Q: What surface of the target does this nanobody cover?

A: A patch of strands and adjoining loops, rich in aromatic side chains, on CUB and sushi domain-containing protein 3-like from Branchiostoma. All structures and binding effects here are computed, not measured.

Q: The target sequence is: MLWCWKLILVTTWMLHRHTGHAQEWGDCGGNITGQSSGFVHSPNYPGRYSNNLDCTWTIEVNEWEGVSLTPVSFNLEENFDWLGVYKKGVDNFISLGLFTGTNFTEKLVAWSHTIRLVFRTDYSYSEDGFKIHFEGNKITEKI

The starting nanobody is: EVQLVESGGGVVQPGGSLRLSCVASRIDFSNFDVAWYRQTPGNQRDWLATITNNGRTSYADSVKGRFTVSRDNAKNTVYLQMNSLRPEDTALYYCRDFNNTYWGQGTLVTVSS

In silico complex, binder last:
Amino acid sequence: MLWCWKLILVTTWMLHRHTGHAQEWGDCGGNITGQSSGFVHSPNYPGRYSNNLDCTWTIEVNEWEGVSLTPVSFNLEENFDWLGVYKKGVDNFISLGLFTGTNFTEKLVAWSHTIRLVFRTDYSYSEDGFKIHFEGNKITEKI
Amino acid sequence: EVQLVESGGGVVQPGGSLRLSCVASRIDFSNFDVAWYRQTPGNQRDWLATITNNGRTSYADSVKGRFTVSRDNAKNTVYLQMNSLRPEDTALYYCRDFNNTYWGQGTLVTVSS
Repeated sequence: MLWCWKLILVTTWMLHRHTGHAQEWGDCGGNITGQSSGFVHSPNYPGRYSNNLDCTWTIEVNEWEGVSLTPVSFNLEENFDWLGVYKKGVDNFISLGLFTGTNFTEKLVAWSHTIRLVFRTDYSYSEDGFKIHFEGNKITEKI
Repeated sequence: EVQLVESGGGVVQPGGSLRLSCVASRIDFSNFDVAWYRQTPGNQRDWLATITNNGRTSYADSVKGRFTVSRDNAKNTVYLQMNSLRPEDTALYYCRDFNNTYWGQGTLVTVSS
């Protein structure tokens, strides 16, 4: 009885680990910790995002790592809907870029273990949104 | 509630200049990215310029070379310097705090002879 219970728990736990897909965050915001990689996408992705969104994700990787962002897809209403990328500073977050339309095309290396993504949409028009791969990399390159 | 207040609008002749100000209350504006927009009488909305919290700027093609966005963190203020104004620049000008959902009420600029 006890042996069978332990075996069931172990096998179930191991199967989830082996068959799990890369973790994705697609709710409007959230705190992402304890992950070395994954995806953040706009709400309703791959469908169109809603108007009047105010979504913030904070991504924290290991303190020895820097966060890198690689756009998988990026299409926002140009100049009216924006994705802001920020790194953690001493007392605030420092802008690394503001992206709109289709202009987030290259990997962005933050050189910080903590970044924040801010997605703001206005009251009209939407597009297909975004999906971004994040990963933590060793800080062997200068911050 | 945070308020953004635009000022500096008025009536100016073609070729003239104006400097608009966007002042925030109840927040430290130095921590925020700010954009300028205008709404013309035909209800057309145009993005004009953006300045990040670390001072990087970008401009719409229609105003590049004529308009300059800047910030003075000691005064909690973002500016839009508008030079070589044209009748088509007549609009309600307003600022937007990107890091939050705050919008200003606008300041009217009229360019006419």

With each chain numbered sequentially, rather than by an antibody scheme, where do they meet?

A: The binder's framework residues Tyr37, Arg45 and Trp47 cover target Asn79, Phe80 and Trp82. CDR1 and CDR2 reach target Tyr86 and the stretch from Asn92 to Ser95, while CDR3 lies against target Trp82, Leu98 and Arg120.

Q: What comes of changing binder asparagine 31 to leucine and arginine 56 to tyrosine?

A: The pair underperforms the start in silico. Asn31 originally hydrogen-bonds to target Asn92, which a leucine side chain cannot do, and Arg56 only grazes the target. The variant cannot be placed reliably, so the cause is uncertain.

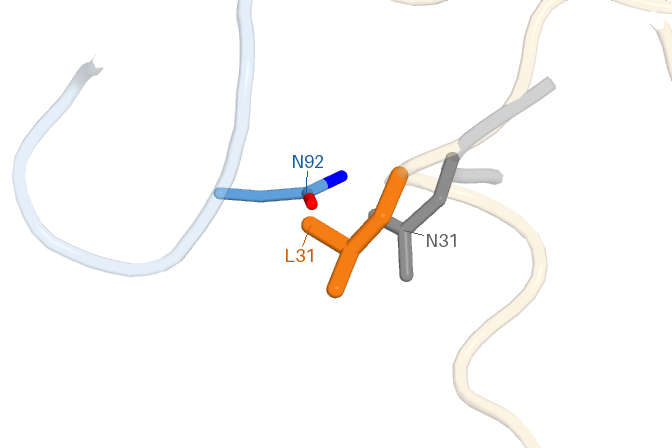
Binder asparagine 31 (gray) to leucine (orange), beside target Asn92 (blue). Only one of the repeated predictions is pictured each time, with dashes for its possible hydrogen bonds; the description keeps to bonds found in a majority of the models.

Q: And arginine 56 to lysine with phenylalanine 98 to leucine?

A: A predicted gain, making this the incumbent. The binder shifts, and its Leu98 still rests against target Trp82 and Leu98 but gives up phenylalanine's contacts with Arg120. Binder Asn99 gains a hydrogen bond to target Tyr86, while Lys56 makes no lasting contact. Neither substitution can be credited alone.

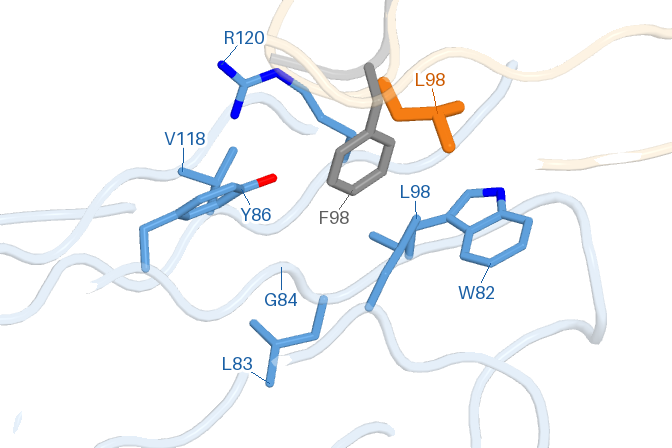
Phenylalanine 98 to leucine, with target Trp82, Tyr86, Leu98 and Arg120.

Q: How does threonine 101 to asparagine fare, in CDR3?

A: It outperforms the incumbent in silico and is kept. Threonine lies against target Asp54; asparagine instead meets Arg120 and hydrogen-bonds to the Thr121 backbone, perhaps because its amide reaches farther. Binder Arg45 also gains contacts, including a salt bridge to target Asp122.

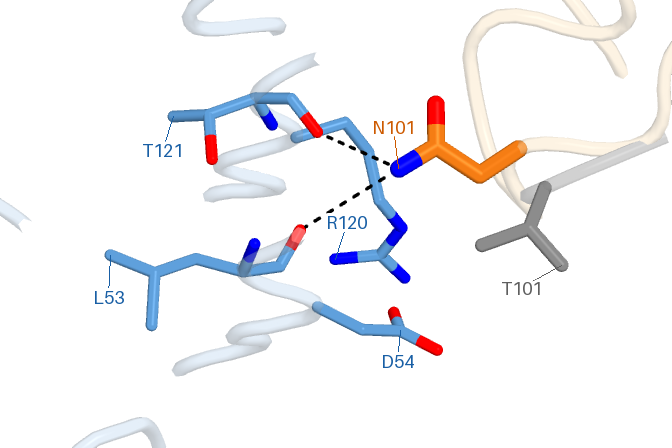
Threonine 101 to asparagine, with target Asp54, Arg120 and Thr121.

Q: What about aspartate 33 to tyrosine with asparagine 101 to aspartate?

A: A large predicted loss. In CDR1, Tyr33 touches target Trp82 and Leu98 but lacks aspartate's hydrogen bond to Tyr86. Asp101 stays against target Arg120 without bonding to Thr121. The binder shifts, and its Tyr37 no longer bonds to target Trp82.

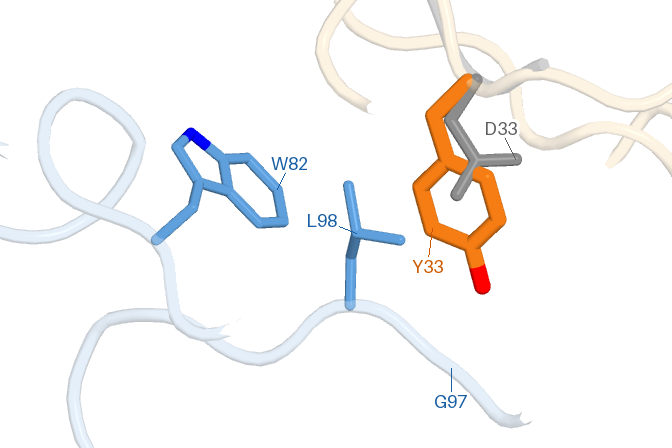
Aspartate 33 to tyrosine near target Trp82 and Leu98, with the old binder overlaid on the new pose.

Q: Threonine 50 to asparagine, together with arginine 96 to glycine?

A: That design is far less likely to bind, by the model, and has no dependable pose. Thr50 only brushes target Trp82 and Leu98, whereas Arg96 hydrogen-bonds to the target's Phe80 backbone. Glycine cannot replace that side chain, though either substitution could be responsible.

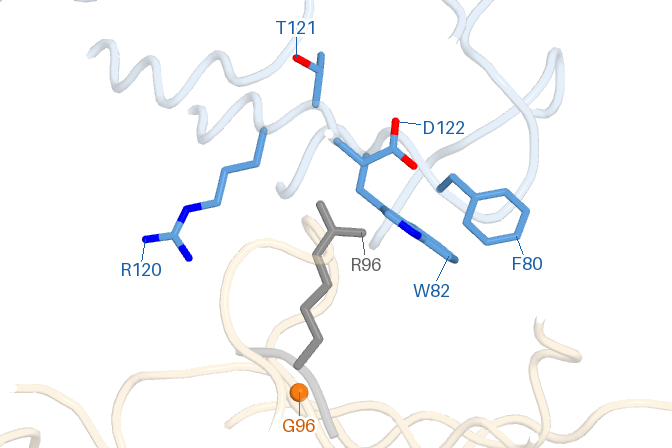
Arginine 96 to glycine, with target Phe80, Trp82 and Asp122.

Q: What does asparagine 31 to aspartate do?

A: Predicted binding is about level, so the incumbent stays. Glancing contact with target Asn92 and Phe93 becomes a hydrogen bond to Asn92, apparently worth little.

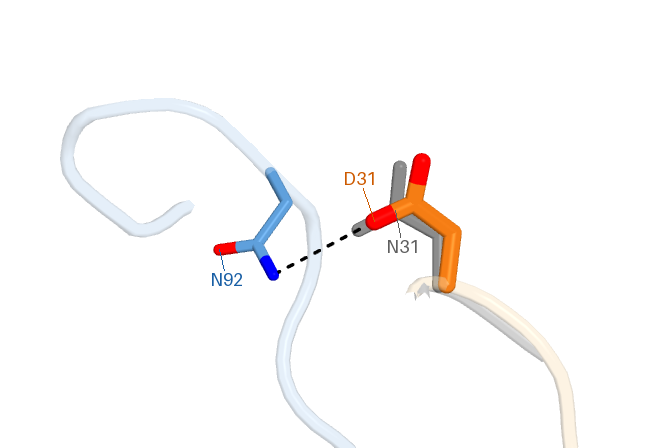
Asparagine 31 to aspartate, beside target Asn92.

Q: And the trial of leucine 98 to asparagine with asparagine 99 to aspartate?

A: It is expected to be a much weaker binder, and its placement is unresolved. Plausibly, a polar amide suits target Trp82 and Leu98 less well than leucine does. A new charge at binder position 99 might also disturb the hydrogen bonds to target Tyr86 and Arg120.

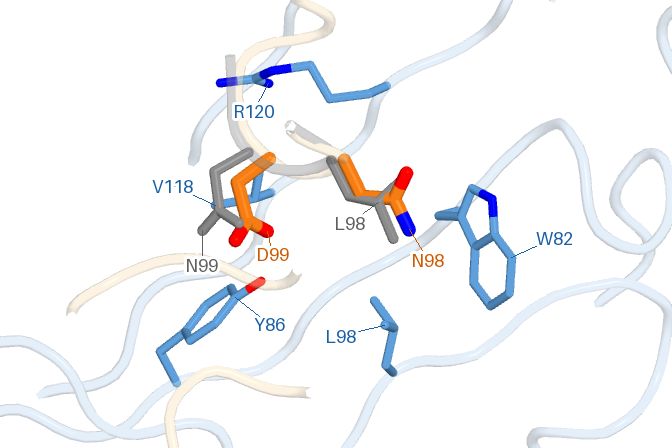
Leucine 98 to asparagine and asparagine 99 to aspartate, overlaid on the earlier pose near target Trp82, Tyr86 and Arg120.

Q: Asparagine 53 to serine, plus arginine 96 to asparagine?

A: These are predicted to diminish binding sharply, leaving no trustworthy pose. Both original residues hydrogen-bond to the target backbone, Asn53 at Phe93 and Ser95, and Arg96 at Phe80. Shorter side chains may fail to reach.

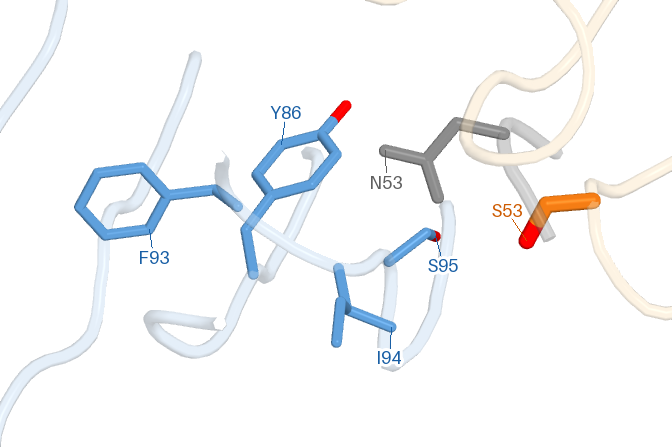
Asparagine 53 to serine, with target Phe93, Ile94 and Ser95.

Q: What about arginine 96 to glutamate alone?

A: It underperforms heavily in silico, with no reliable placement. Glutamate cannot donate arginine's hydrogen bond to the target's Phe80 backbone. Together with the glycine and asparagine variants, this suggests a need for a long, positively charged donor.

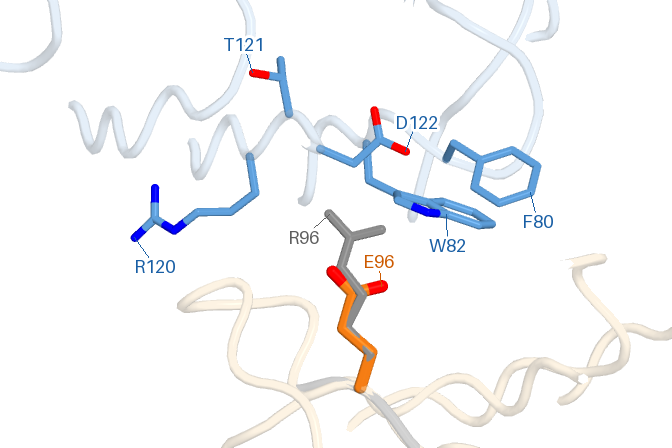
Arginine 96 to glutamate, overlaid on the earlier pose near target Phe80 and Asp122.

Q: Aspartate 33 to phenylalanine with leucine 98 to phenylalanine?

A: The predicted loss is large. Phe98 spreads across more of the target, including Tyr86 and Val118, but Phe33 loses aspartate's bond to Tyr86. The binder shifts, breaking its Tyr37 bond to target Trp82 and its Arg45 salt bridge. Extra packing apparently does not compensate.

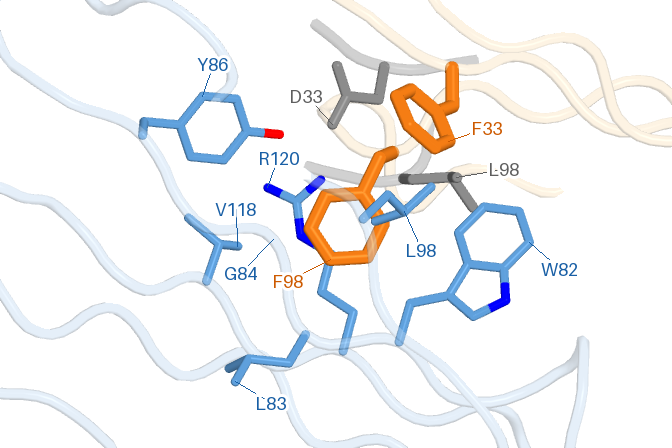
Aspartate 33 and leucine 98 each to phenylalanine, with target Trp82, Tyr86 and Leu98.

Q: How does threonine 50 to isoleucine fare, in CDR2?

A: By the model, it is much less likely to bind. Isoleucine presses against target Trp82, which threonine only skims, and binder Asn54 loses its hydrogen bond to the target's Ser95 backbone. The added bulk may displace the loop.

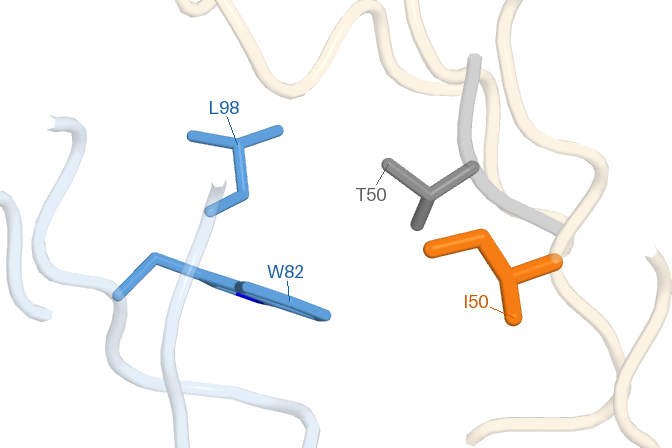
Threonine 50 to isoleucine, with target Trp82 and Leu98.

Q: Threonine 52 to isoleucine with asparagine 99 to phenylalanine?

A: Essentially a tie in silico, so neither is kept. Ile52 firms up a faint contact with target Leu98. Phe99 trades the hydrogen bond to target Tyr86 for packing against Tyr86, Phe93 and Val118, keeping its backbone bond to Arg120. Binder Trp47 and Asn54 lose contacts, possibly offsetting the additions.

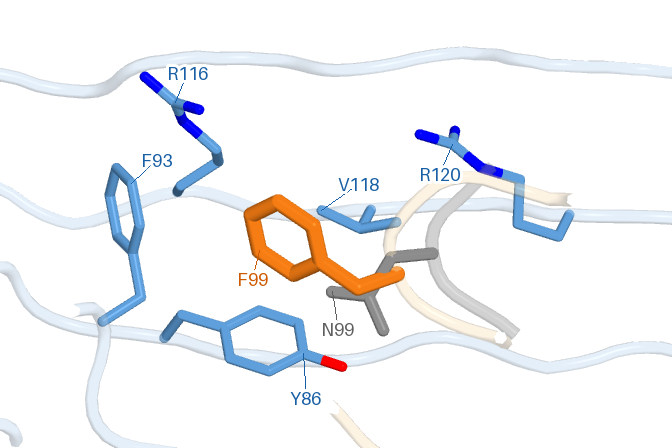
Asparagine 99 to phenylalanine, with target Tyr86, Phe93, Val118 and Arg120.

Q: And phenylalanine 29 to isoleucine with leucine 98 to isoleucine?

A: The pair is predicted to boost binding and becomes the incumbent. Ile98 meets target Trp82 and Leu98 just as leucine does, and neither residue at binder position 29 steadily touches the target. The contacts do not explain the gain.

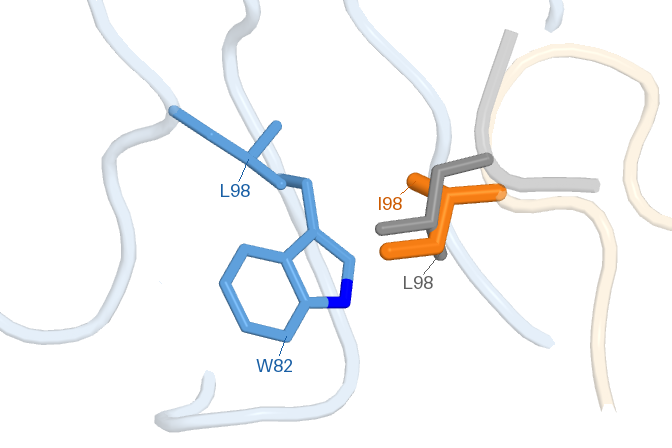
Leucine 98 to isoleucine, with target Trp82 and Leu98.

Q: Threonine 52 to glutamine with isoleucine 98 to tyrosine?

A: A far weaker binder is expected, and it sits differently. Binder position 52 moves from target Ser95 to Leu98, while Tyr98 gives up target Trp82 and engages Arg120. Either larger side chain may be too bulky for the earlier arrangement.

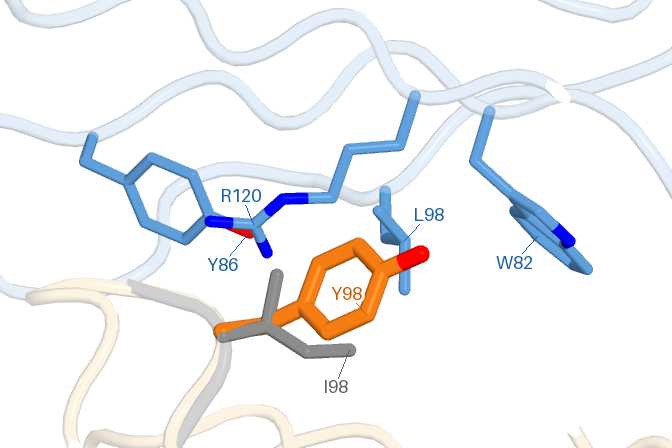
Isoleucine 98 to tyrosine near target Trp82, Leu98 and Arg120, with the old binder overlaid on the new pose.

Q: What does asparagine 31 to aspartate do on this incumbent?

A: Predicted binding hardly changes, and asparagine stays. Both side chains merely brush target Asn92.

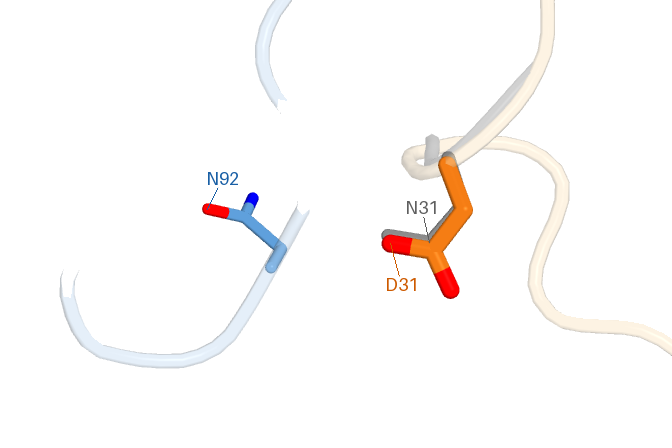
Asparagine 31 to aspartate, next to target Asn92.

Q: Which design is best overall?

A: The one carrying Ile29, Lys56, Ile98 and Asn101. It far outperforms the start in silico, with a confidently modelled interface. Its sequence is: EVQLVESGGGVVQPGGSLRLSCVASRIDISNFDVAWYRQTPGNQRDWLATITNNGKTSYADSVKGRFTVSRDNAKNTVYLQMNSLRPEDTALYYCRDINNNYWGQGTLVTVSS

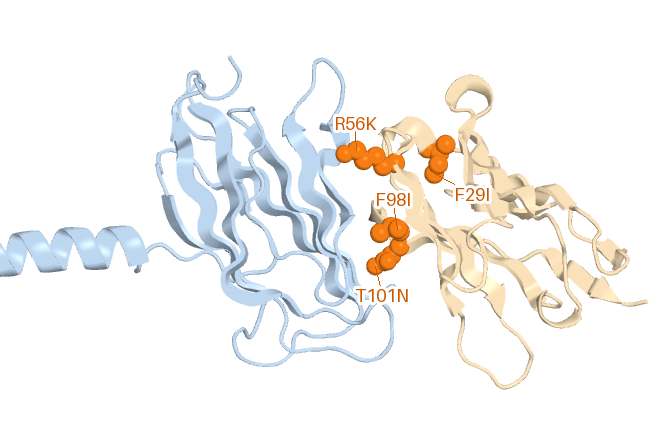
The final complex, with the target pale blue, the binder pale orange and side chains that differ from the start as orange spheres.

Q: What does this target want from a binder?

A: The predictions favor framework Tyr37, Arg45 and Trp47 over target Asn79, Phe80 and Trp82, supported by well-placed hydrogen bonds. Binder Asp33 and Asn99 bond to target Tyr86, while Asn53, Asn54, Arg96 and Asn101 bond to the target backbone. Single substitutions directly support arginine at 96, asparagine at 101 and threonine over isoleucine at 50.

At binder position 98, a medium-sized aliphatic side chain seems to suit target Trp82 and Leu98, though that evidence comes entirely from paired substitutions. The predictions argue against replacing Arg96 or enlarging Thr50 and, less certainly, against aromatic rings at 33 and aromatic or polar residues at 98.